The target is a thioesterase from unclassified Opitutaceae.

Target sequence: MDVNRHANNIVYLRWVQDAAISHWRAAVDRATADAIAWVVARHEIDYKKPAFAGDVLVVRTWVEAMSAVTSERHCAIFRESDGQLLAQVRTVWCAVNPATGRPRRLPAGLDGTFVKVTSG

Starting binder sequence: MKLREFDDKYLVLTPEEAIRILRRFGINIASILESAESEEEVGVKAFITESEDPNYFAVVVEVYDKNGRPIFIDLIIFPSSSREEVLEILREQ

The predicted pose of the binder on its target:
């Protein structure tokens, strides 16, 4: 089992992507999901503490803002046993047409469905 | 009770099954889900999925409002060594 910081960095990004895809598929209908692919334009991650073998982790994810072609996603990664924040992640996703790979505009109104409700 | 078949990607859990797993492992959101389930204030959808890293699997918990809009989504990442204990919980009545 690899417990060094390098291995933790790679695993965190995999989980961030898993969380983002799960949220997307939960938030939109199948036609929308099939029409849009997401590619990462930028990850910003602050590593606070390492994760170790056997830890149970919680990745909480939400979308803070959207533009015409991007979403700004945040993830917080916690160790469950002690509640410690292990990492904070900000990711900019770019919407692309899956057939062409070119950026495409997001459907109108998607921010009302997908962006986190601040009071709730 | 019958165990549900795993497909290549996920196993759907009832909210009660998800709560039992989360409670067994002391996961903090279990109490929020219990309150939501009993009071019908929010919808809960949960499932087990495999991670791309075979050393882990995840319990995904989606919480959404009365209009079906996701409020938040948590992935609870378990080491694969916990898989048998999770399956045991699913077999319990």

All structures and effects described here were predicted by computation, and none was measured.

The D74V mutation, in strand 4 of the binder, was predicted to be deleterious. The aspartate had rested against target V58 and R60 and formed a salt bridge with the arginine. Valine only grazed target V56, L57 and V58, and the binder settled differently, probably for want of that charge pair. The starting design remained the running best.

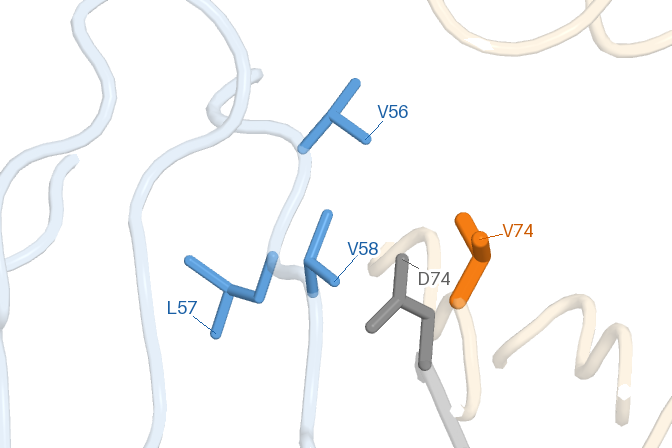
D74V near target V56, L57 and V58, with the old binder laid onto the new pose, the old side chain gray, the new one orange and target residues blue. Throughout, dashed lines are the polar contacts of just the one model drawn; the text counts only contacts that most of the models share.

E34K, in binder helix 2, was expected to enhance affinity greatly. Neither glutamate nor lysine made a lasting contact with the target, so local contacts did not explain the gain. Elsewhere, binder Y10 met target R25, binder F47 met target S22 and binder Y56 hydrogen-bonded to target D18, while binder F78 left target V56. The charge reversal may have acted indirectly. This variant became the running best.

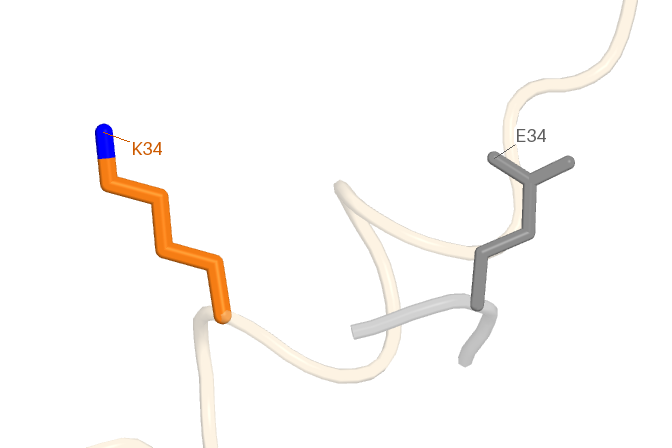
E34K, with the old binder laid onto the new pose and no target residue close enough to draw.

L75M, in strand 4, was predicted to diminish binding sharply. Like leucine, methionine lay against target D18 and A19 and kept the backbone pairing with target V59. However, binder Y56 lost its hydrogen bond to target D18, and binder E52 came near that same acidic residue. The longer, more flexible side chain may have disturbed its surroundings, and leucine was kept.

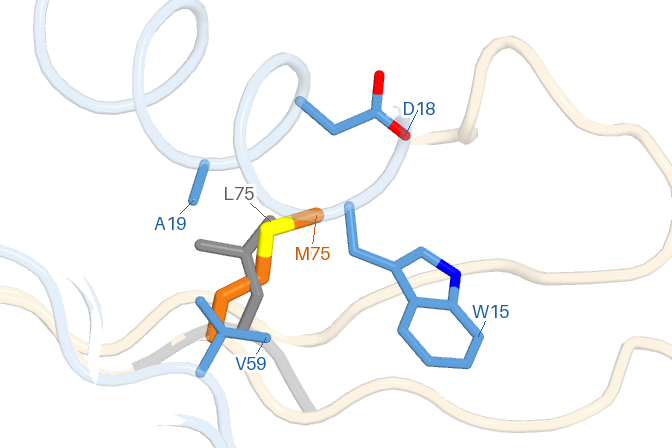
L75M with target W15, D18, A19 and V59.

The loop mutation I27N was expected to reduce affinity. Isoleucine had leaned on target V56 and E80, whereas the smaller, polar asparagine held on to neither. Binder S35 also lost a hydrogen bond to target R60, and binder Y10 and F47 lost their recently gained contacts. New contacts from binder F25, F78 and P79 apparently did not compensate, and the variant was dropped.

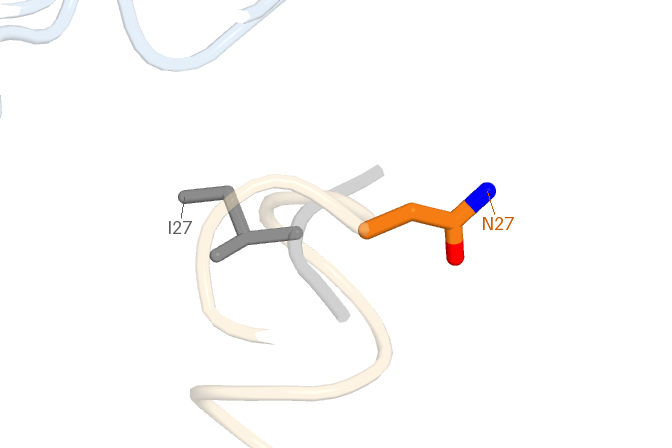
I27N, with the old binder laid onto the new pose and no target residue within drawing range.

P70K, in the loop before strand 4, was predicted to be strongly deleterious. Proline had nestled against target H23, T113 and F114. With lysine, the binder could not be placed reliably, so no new contacts could be read. The compact, rigid ring probably suited this site better than a long charged chain, and it stayed.

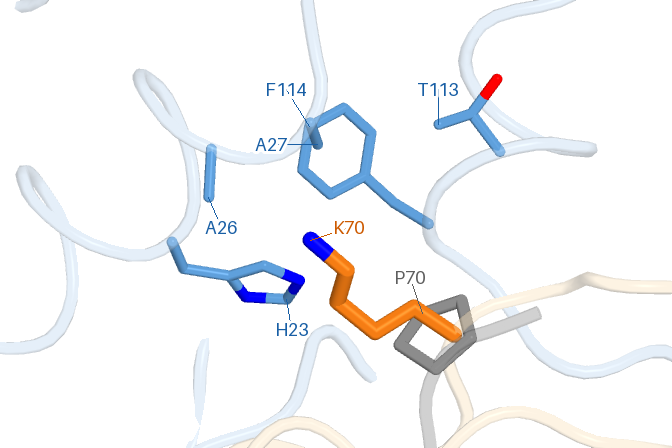
P70K with target H23, A26, A27, T113 and F114.

Tried again, now alongside K34, D74V was expected to reduce affinity substantially. The salt bridge to target R60 again disappeared, and valine merely brushed target V56, L57 and V58. The binder moved, gaining contacts with target V11 and W15 but losing the hydrogen bond from its S35 to target R60. The running best was unchanged.

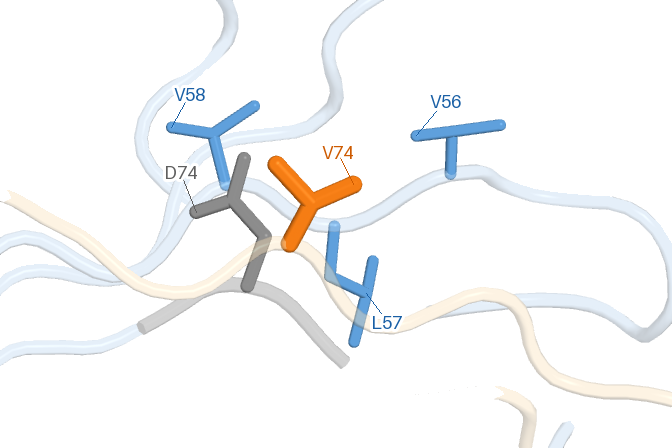
D74V near target V56, L57 and V58, with the old binder laid onto the new pose.

S31R, in helix 2, was predicted to boost binding. Serine had made no persistent contact, but arginine formed a salt bridge with target E80 and a hydrogen bond to its backbone, as its length and positive charge allow. Binder P70 also gained backbone pairing with target V117. Around target D18, binder Y56 lost its hydrogen bond, while binder E52 made one through its backbone at the price of bringing like charges together. S31R joined E34K in the running best.

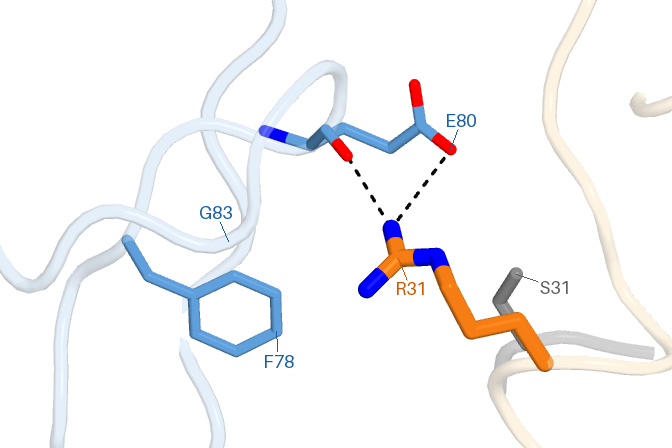
S31R with target F78, E80 and G83.

In strand 3, E62F was predicted to be beneficial. Glutamate had only skimmed target S22, H23 and A26, while phenylalanine sat against H23 and A26. An aromatic ring probably covered this face of the target helix better than a carboxylate, which is costly to bury. Binder E52 also no longer crowded target D18 with its charge. The mutation was carried forward.

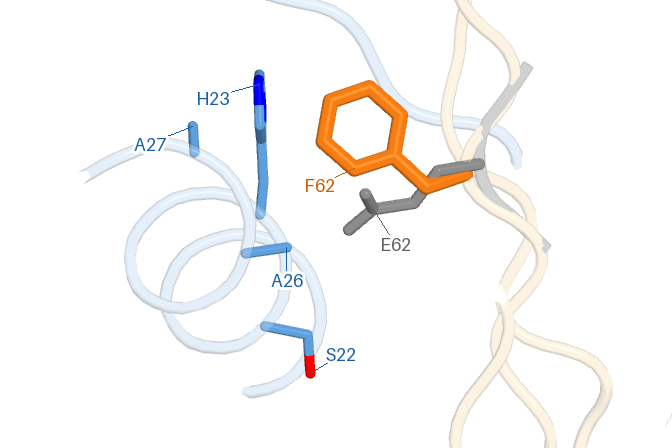
E62F with target S22, H23, A26 and A27.

D74L was expected to reduce affinity severely. Leucine still touched target R60 but could not form the salt bridge, and the contact with target V58 went too. Binder I77 also lost touch with target V59. As with valine, a hydrophobic side chain seemed a poor substitute for the negative charge, so aspartate was retained.

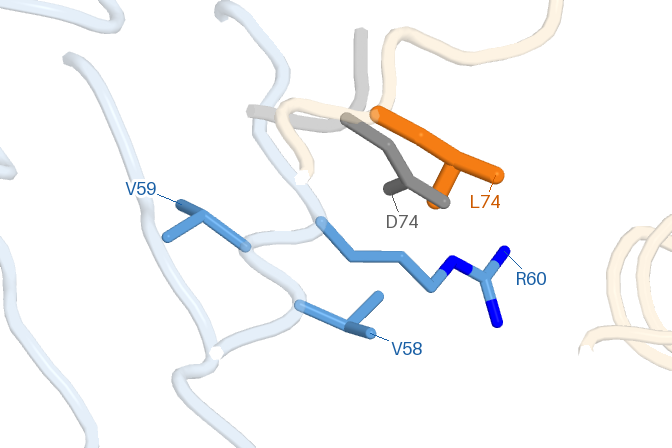
D74L with target V58, V59 and R60.

The loop mutation S38R was predicted to be neutral. Serine had made no regular contact, whereas arginine reached target V117. Binder D7 gained a salt bridge with target R25, but binder E52 again approached the like charge of target D18. These changes may have offset each other, and the mutation was not adopted.

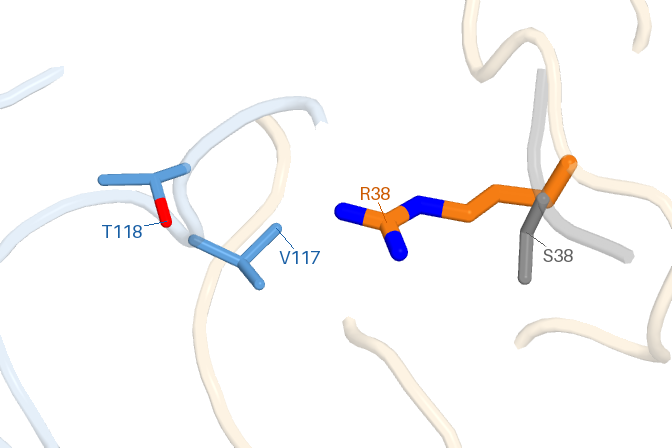
S38R with target V117 and T118.

I71P, in strand 4, was predicted to diminish binding markedly. Isoleucine had rested on target V117, while proline made only glancing contact with target H23, W62 and F114. The binder was displaced, and its R31 lost the hydrogen bond to the backbone of target E80. Proline lacks an amide hydrogen and restricts the backbone, so it may have distorted the strand. Isoleucine stayed.

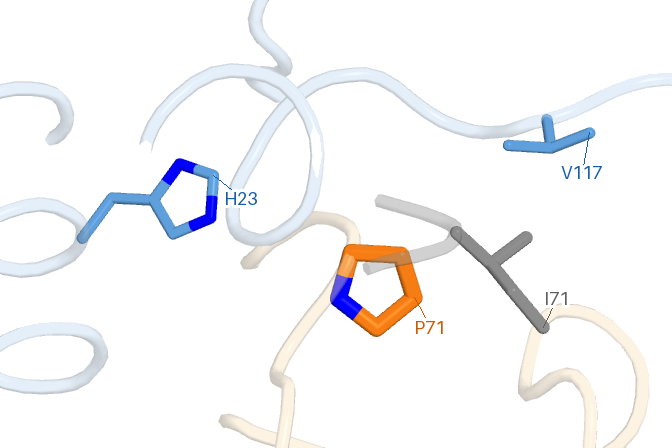
I71P with target H23 and V117.

For R69Q, in the nearby loop, the prediction was also strongly deleterious. Arginine had lain along target V117, but the shorter, uncharged glutamine hardly reached target G112 and T113. The binder changed position, breaking the links from its R31 to target E80 and from its S35 to target R60. Arginine may have helped hold the whole binder in place, and it was kept.

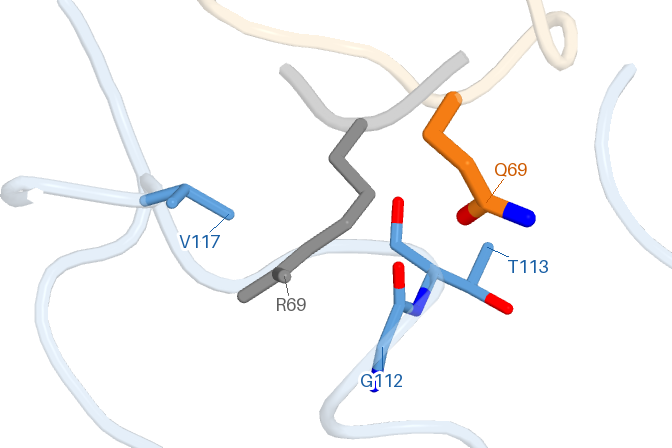
R69Q with target G112, T113 and V117.

I32F, in helix 2, was expected to reduce affinity considerably. Isoleucine had made only faint contact with target R60, and phenylalanine made no consistent contact at all. The losses were among its neighbors, as binder R31 let go of target E80 and binder S35 of target R60. The bulky ring may have nudged the helix out of position. This variant was discarded.

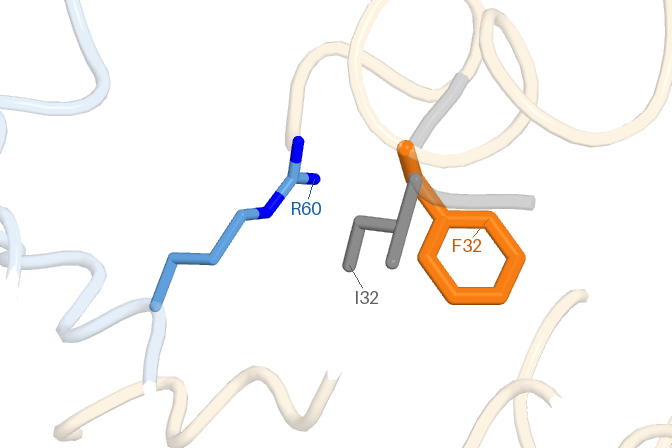
I32F with target R60.

D74T was predicted to diminish binding. Threonine, polar but uncharged, gave up the salt bridge and only lightly touched target V58, V59 and R60. Binder F72 also left target R60, and binder R31 lost its bonds to target E80. Since threonine fell short along with valine and leucine, the charge itself probably mattered, and D74 remained.

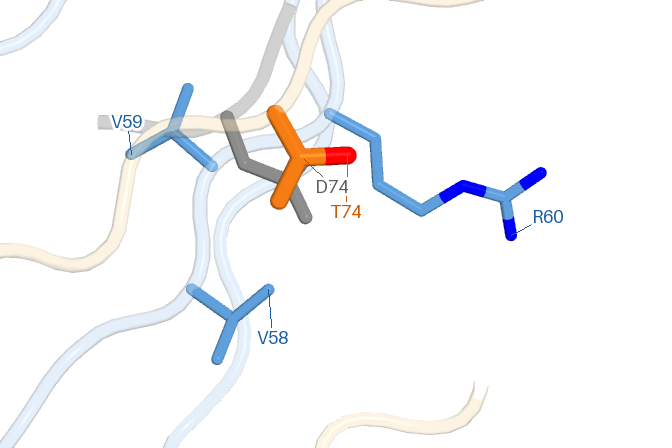
D74T with target V58, V59 and R60.

I27R was predicted to be deleterious. Isoleucine had sat against target E80, but arginine scarcely touched it and formed no salt bridge despite the opposite charge. Binder R31 lost its own bonds to target E80, and binder S35 its bond to target R60. The extra positive charge seemed no replacement for the fit of isoleucine, so the running best stood.

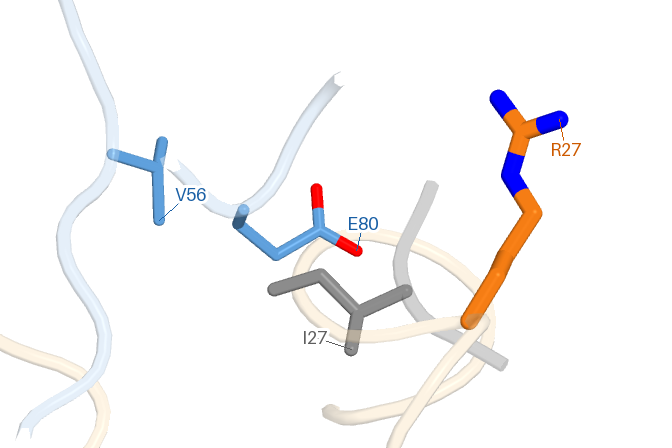
I27R with target V56 and E80.

At the same position, I27H was expected to reduce affinity steeply. Histidine likewise made only marginal contact with target E80, and binder R31 and S35 lost the same bonds, although binder Y56 gained contact with target R14. Together with asparagine and arginine, this suggested that a nonpolar side chain here helped seat the adjoining helix. The mutation was not kept.

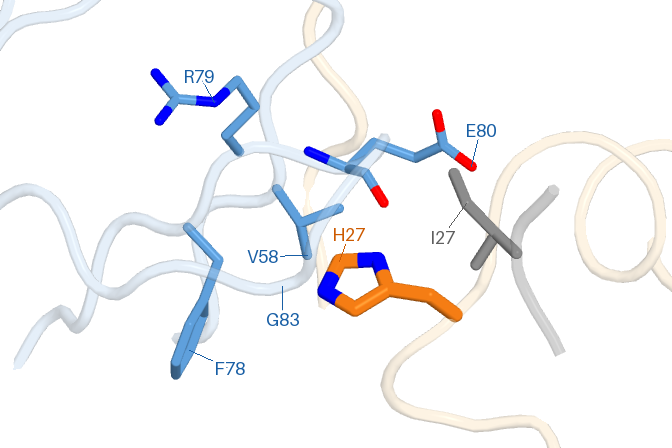
I27H near target V58, F78, R79, E80 and G83, with the old binder laid onto the new pose.

The best design overall carried S31R, E34K and E62F. It was predicted to bind far better than the starting design, with a confidently modelled interface.

Final binder sequence: MKLREFDDKYLVLTPEEAIRILRRFGINIARILKSAESEEEVGVKAFITESEDPNYFAVVVFVYDKNGRPIFIDLIIFPSSSREEVLEILREQ

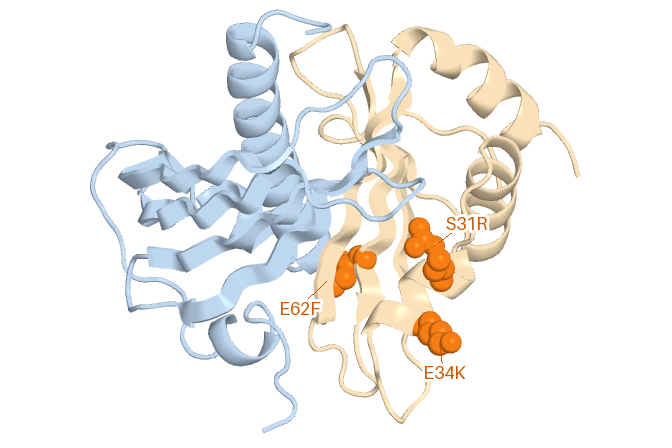
The final complex, with the target pale blue, the binder pale orange and the side chains that differ from the start as orange spheres.

Against this target, the predictions favored a binder strand paired backbone to backbone with target T61, V59 and L57, through binder I73, L75 and I77. These hydrophobic residues also covered target H23, A19 and W15, and leucine was preferred to methionine at 75. Charges were favored where they met a partner: aspartate at binder 74 for target R60, and arginine at binder 31 for target E80. Phenylalanine at binder 62 suited target H23 and A26, while binder R69, P70 and I71 held the target's tail from T113 to V117. In the final model, binder D53 also paired with target R14, and binder S35 hydrogen-bonded to target R60. Lysine was favored at binder 34 without a direct contact to explain it.

The predictions argued against uncharged residues at binder 74, polar or charged ones at 27, an aromatic ring at 32, and glutamine at 69, lysine at 70 or proline at 71. Several of these also broke the bonds from helix 2 to target E80 and R60, so the models favored mutations that left that helix seated.